# Varying a helical minibinder against Turicibacter pirin

The target was pirin from Turicibacter, possibly a single domain of it: MIKKIEKKQLGTAYHTWLQSLFHFSHTNYHQPSNTFGVLRVINDDILHAGSGHDLHKHKDVEILTYILEGDLTHTPRQHEIKILHRGDLYYMSAGSGIDHGEFNWGDTSVRMIQIWIKPNEKGLTPNVQYASFNSDHAKNQWHLIASPTQTTPITIYQDAYVWLIELEAFKQTQFDIKKGRQAYLIQLEGSSMINDEEMASRDGMEIYEDRIEIKTHEQSQFILIEMALASDNHQIE

The starting design was a minibinder of 72 residues: GEELARAAISVAREILKNPRVKSEKSEKIKERARSILKQIEESSGLKDEEMRQKLKRIGSVLKILLIYLENN

The site on the target combined strands and loops. The strands contributed small residues such as Gly50, Gly52, Thr73 and Thr75, along with the hydrophobic Ile83 and Phe103. The loops supplied Trp17, Leu55, Ile81 and Trp105, and the charged Asp54, Arg77 and Asp107.

All structures and effects described here were computed, and none was measured in an experiment. Each mutant carried one change to the binder and was compared with the current lead, meaning the best design up to that point.

## 1. Arg57Tyr

Arg57Tyr, in the binder's third helix, was predicted to diminish binding. It exchanged a flexible, positively charged side chain for a neutral aromatic one. Neither the starting design nor the mutant could be placed reliably on the target, so no particular contact could be blamed.

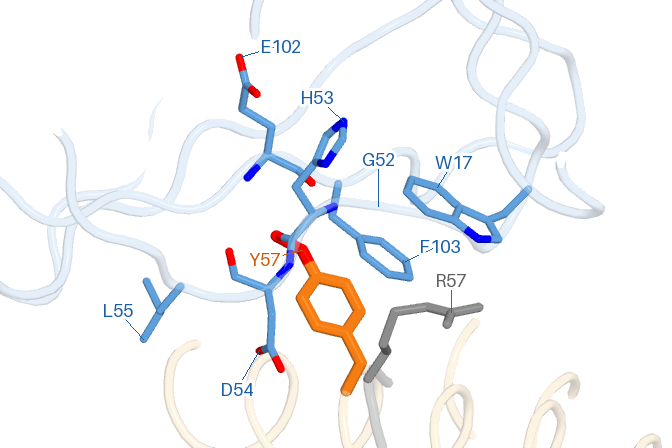
Arg57Tyr, with the old side chain in gray, the new one in orange and target residues, including Trp17, Gly52 and Asp54, in blue. These views use one predicted model apiece and draw its polar contacts as dashes; the text follows the consensus of the predictions, so the two can differ.

## 2. Lys56Tyr

With Lys56Tyr, one position earlier in the same helix, predicted binding was essentially unchanged. The binder's position remained uncertain with either lysine or tyrosine, and the change was not kept.

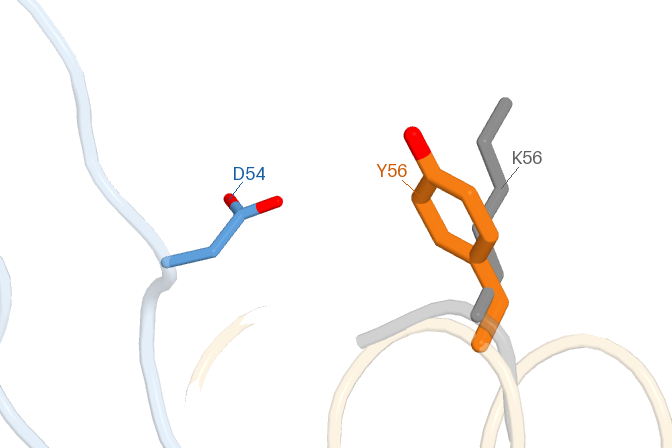
Lys56Tyr, shown with the target's Asp54.

## 3. Ile58Trp

Ile58Trp, also in helix 3, was expected to reduce affinity. Tryptophan needs much more room than isoleucine and may have fitted poorly, although there was no dependable model of the complex to check this against.

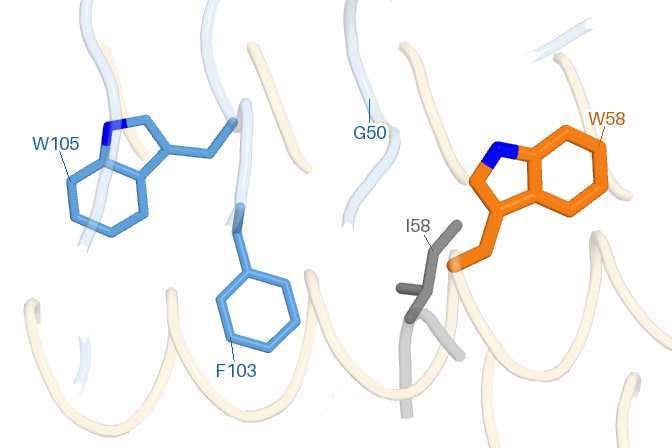
Ile58Trp, shown with the target's Gly50, Phe103 and Trp105.

## 4. Tyr68Trp

Near the end of helix 3, Tyr68Trp left predicted binding about where it was. Trading one large aromatic side chain for another did not settle how the binder sat on the target, and the tyrosine stayed.

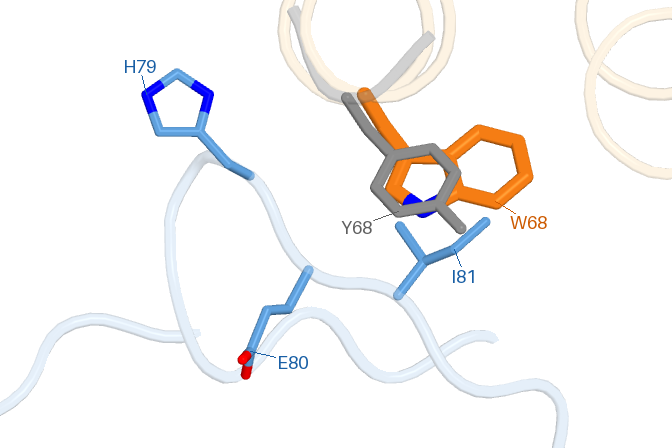
Tyr68Trp beside target residues His79, Glu80 and Ile81.

## 5. Leu65Val

Leu65Val, in helix 3, reduced predicted binding. Valine is shorter than leucine, and its branching next to the backbone suits a helix less well. Either property could have mattered, but the binding mode was still unresolved. The starting design remained the current lead.

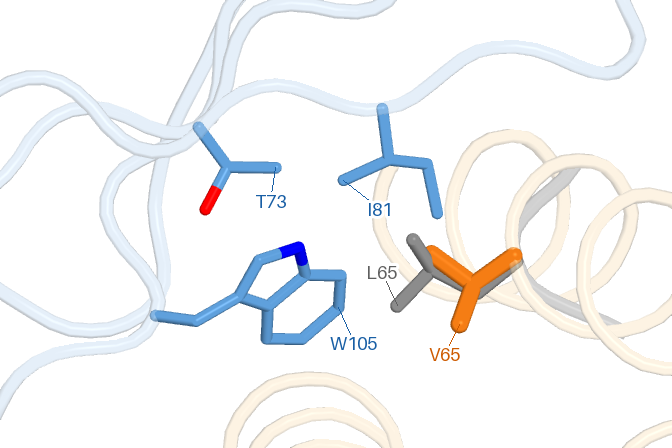
Leu65Val with the target's Thr73, Ile81 and Trp105.

## 6. Ile67Glu

Ile67Glu, toward the end of helix 3, was expected to enhance affinity. The binder could now be placed with confidence, and its new glutamate formed a salt bridge with the target's Arg77. Isoleucine offers no partner for an arginine's charge, so the carboxylate plausibly helped fix the helix in one position. This mutant became the current lead.

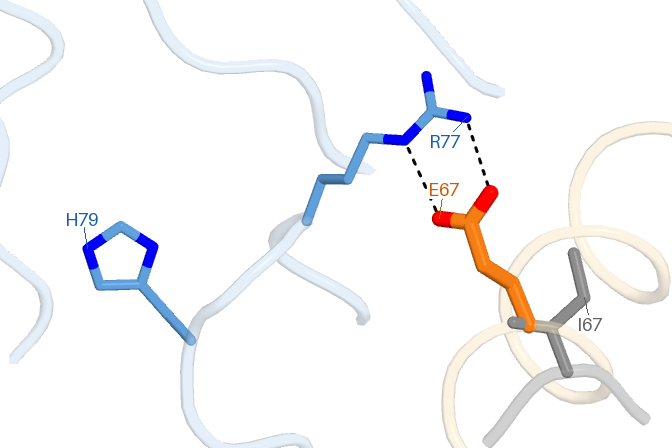
Ile67Glu with the target's Arg77 and His79.

## 7. Ile9Phe

In helix 1, Ile9Phe was predicted to diminish binding sharply. The isoleucine had rested against the target's Gly50 and Trp105, whereas the mutant had no well-defined place on the target. Glycine lacks a side chain and lets a partner come close to the backbone, which probably left too little room for a rigid phenyl ring. Isoleucine was retained.

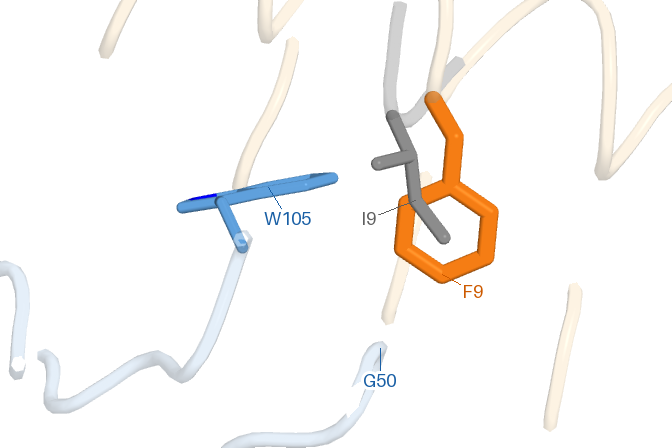
Ile9Phe beside target residues Gly50 and Trp105.

## 8. Ala12Arg

A turn further along helix 1, Ala12Arg greatly reduced predicted binding. The alanine's methyl group had been tucked against the target's Trp105, and with arginine the complex could no longer be modelled reliably. A long, charged side chain was probably hard to accommodate so near the indole ring. The change was discarded.

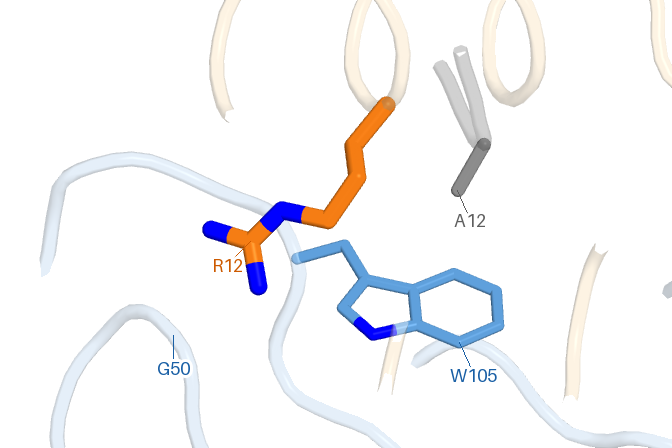
Ala12Arg with the target's Gly50 and Trp105.

## 9. Tyr68His

With Tyr68His, in helix 3, the modelled interface improved. Tyrosine had simply leaned on the target's Ile81. Histidine kept that contact, lay against the target's Arg77, and made hydrogen bonds to the target backbone at Pro76, Arg77 and His79. The binder's Leu65 also gained contact with the target's Thr75.

The compact imidazole ring can both donate and accept hydrogen bonds, and it may have let the helix sit more snugly against this loop. His68 joined Glu67 in the current lead.

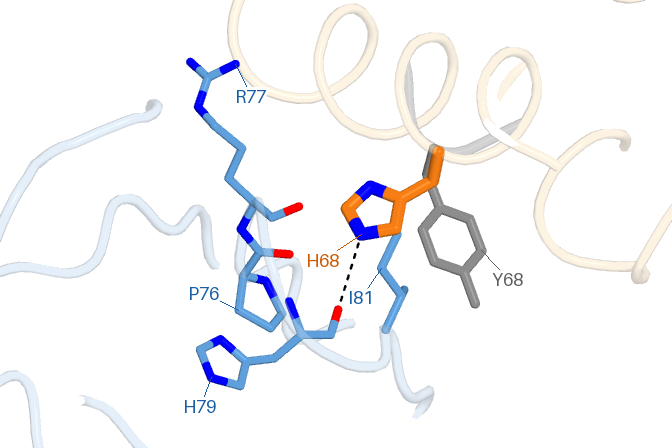
Tyr68His with target residues Pro76, Arg77, His79 and Ile81.

## 10. Arg13Lys

Arg13Lys, in helix 1, made little difference to predicted affinity. Like arginine, lysine lay against the target's Trp105 and formed a salt bridge with its Asp107, but the hydrogen bond to the Trp105 backbone was lost. This suggested that a long side chain with a positive tip mattered more than that bond. The current lead kept arginine.

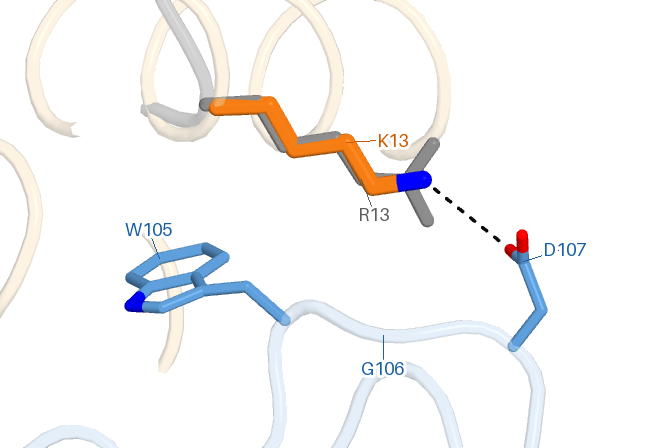
Arg13Lys with the target's Trp105, Gly106 and Asp107.

## 11. Arg57Trp

Arg57Trp, in helix 3, was expected to reduce affinity severely. Arginine had run alongside the target's Trp17 and Asp54 and hydrogen-bonded to the backbone of its Gly52. The tryptophan mutant found no convincing orientation and was dropped. Since tyrosine had also fared worse here, the position seemed to need a slender, flexible hydrogen-bond donor that an aromatic ring could not replace.

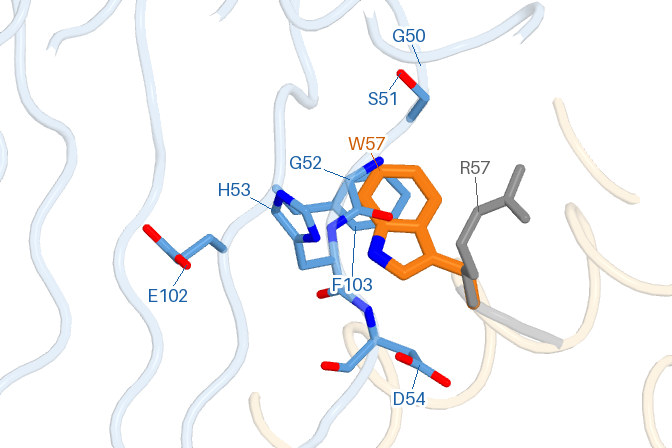
Arg57Trp laid onto the earlier design's pose, with target residues including Gly52, His53, Asp54 and Phe103.

## 12. Ser23Gly

Ser23Gly, in a binder loop, was predicted to boost binding. Neither residue touched the target consistently, so contacts did not explain the gain. Glycine can adopt backbone angles that are unfavorable for other residues and may have eased the turn of the loop. The change was carried forward with Glu67 and His68.

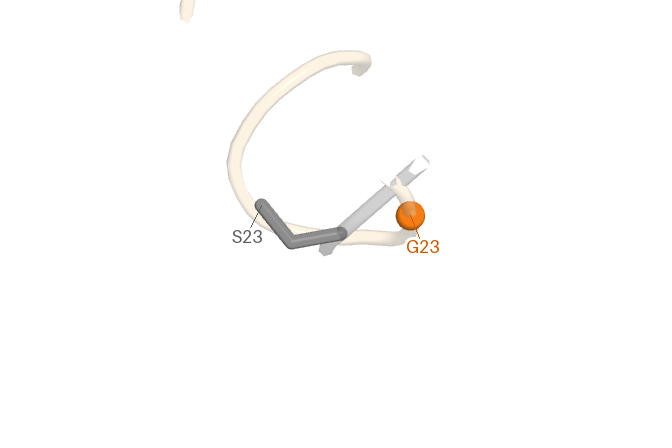
Ser23Gly, with no target residue near enough to be drawn.

## 13. Lys56Tyr

Lys56Tyr, now made in helix 3 of the updated lead, improved predicted binding. Lysine had made no lasting contact with the target, while tyrosine settled against the target's Asp54. Although lysine might look like the natural partner for an aspartate, the broad, less mobile ring apparently offered a steadier surface.

The same change had been neutral in the starting design, which suggested that it helped only once the rest of the interface was in place. Tyr56 became part of the current lead.

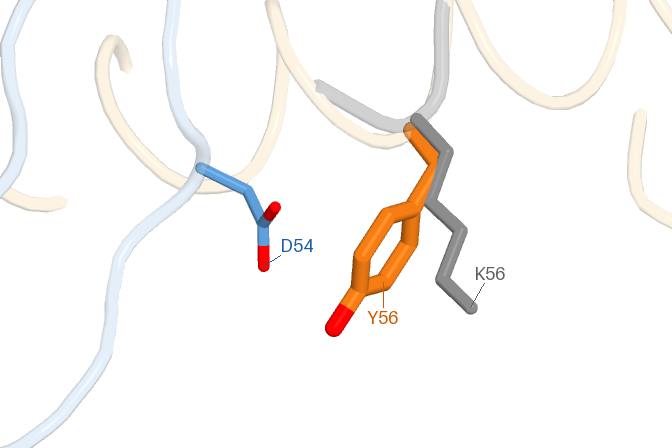
Lys56Tyr beside the target's Asp54.

## 14. Val61Lys

With Val61Lys, in the middle of helix 3, the modelled interface deteriorated badly. Valine had nestled among the target's Asp54, Thr75, Phe103 and Trp105, and lysine left the binder's placement uncertain. Burying a longer, charged side chain against those aromatic rings probably cost more than any pairing with the aspartate could repay. Valine stayed.

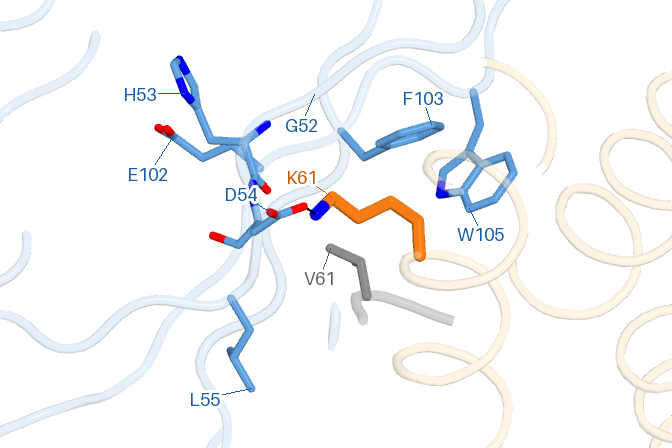
Val61Lys among target residues including Asp54, Leu55, Phe103 and Trp105.

## 15. Glu67Asp

Glu67Asp, in helix 3, was predicted to diminish binding substantially. Glutamate had formed a salt bridge with the target's Arg77, but aspartate, shorter by one methylene group, only grazed that residue. Taken with the original isoleucine, this implied that the position needed both a negative charge and the length to deliver it. Glutamate was kept.

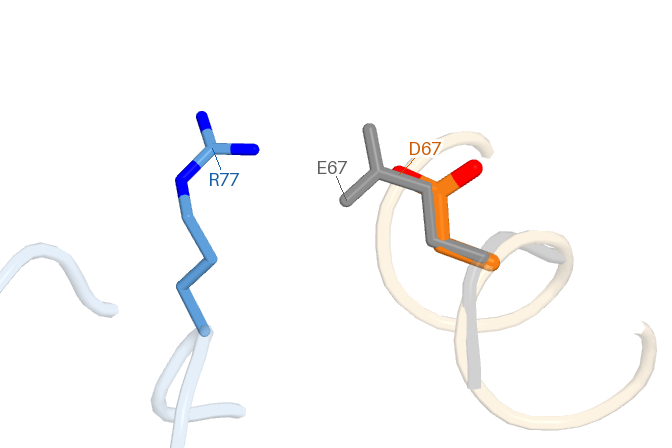
Glu67Asp with the target's Arg77.

## 16. His68Tyr

His68Tyr, which restored the starting residue in helix 3, was expected to reduce affinity. In the current lead, histidine hydrogen-bonded to the target backbone at Pro76 and Arg77 and touched Ile81. Tyrosine bonded to the target backbone at Pro76, Gln78 and His79, and lay against His79 and Ile81.

Tyrosine was therefore not short of contacts, and they did not readily explain the result. Histidine's smaller size or its bond to the Arg77 backbone may have made the difference, and it remained in place.

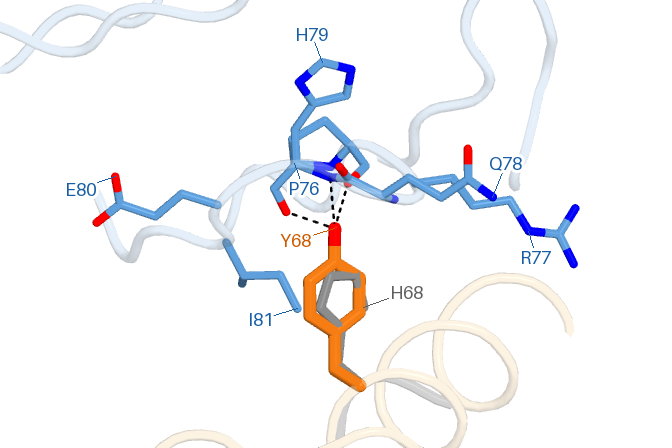
His68Tyr with the target segment from Pro76 to Ile81.

## 17. Leu65Phe

After Leu65Phe, in helix 3, predicted binding was much reduced. Phenylalanine preserved leucine's contacts with the target's Thr75, Ile81 and Trp105 and also reached its Thr73, but the binder's His68 lost its hydrogen bond to the backbone of the target's Pro76. The larger ring may have nudged the helix away from that loop. With the smaller valine also unfavorable in the starting design, leucine appeared well matched to the space and was retained.

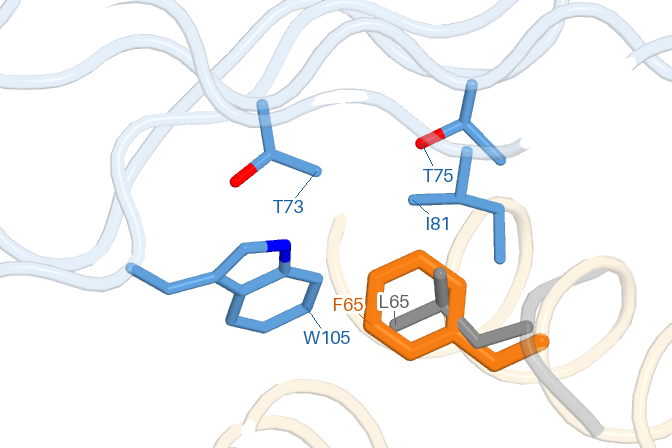
Leu65Phe with target residues Thr73, Thr75, Ile81 and Trp105.

## The final design

The best design of the series combined Ser23Gly, Lys56Tyr, Ile67Glu and Tyr68His. Its predicted binding was far better than that of the starting design, and its interface was modelled with confidence.

Final sequence: GEELARAAISVAREILKNPRVKGEKSEKIKERARSILKQIEESSGLKDEEMRQKLYRIGSVLKILLEHLENN

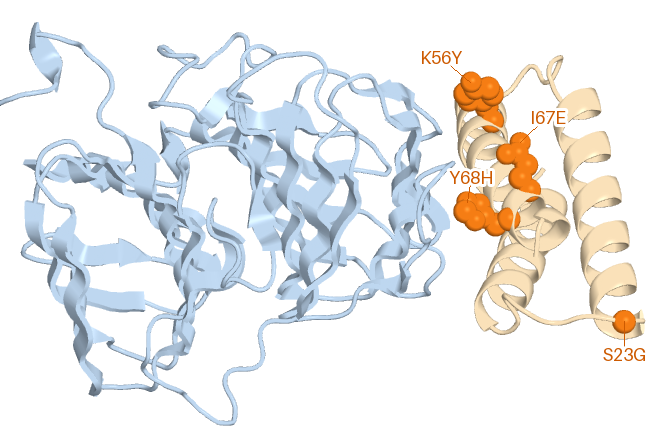
The whole final complex, with the target in pale blue, the binder in pale orange and the side chains that differ from the start as orange spheres.

## What this target wants from a binder

The predictions favored a closely fitted hydrophobic patch around the target's Trp105 and Phe103. The binder built it from Ile9, Ala12 and Leu16 in helix 1 and Ile58, Val61 and Leu65 in helix 3, with Ile64 extending it toward the target's Leu55 and Thr75. Wherever these positions were varied, the original aliphatic residue did better.

Around that patch, the models favored polar side chains of suitable length and shape. These were glutamate at binder position 67 to reach the target's Arg77, histidine at 68 to bond with the adjoining loop backbone, and arginine at 57 to reach the backbone of the target's Gly52. Either arginine or lysine at 13 paired with the target's Asp107. Tyrosine at 56 helped in an already well-placed binder, as did glycine at 23, away from the interface. The binder's Glu50 and Ser60 hydrogen-bonded to the target's Thr16 and Leu55 backbone, respectively, but like Leu16 and Ile64 they were never varied.

The predictions disfavored aromatic replacements at binder positions 9, 57, 58 and 65, long positive side chains at 12 and 61, and shorter side chains at 65 and 67. On the whole, they favored close fit in the hydrophobic center and sufficient reach at its polar edge over added bulk.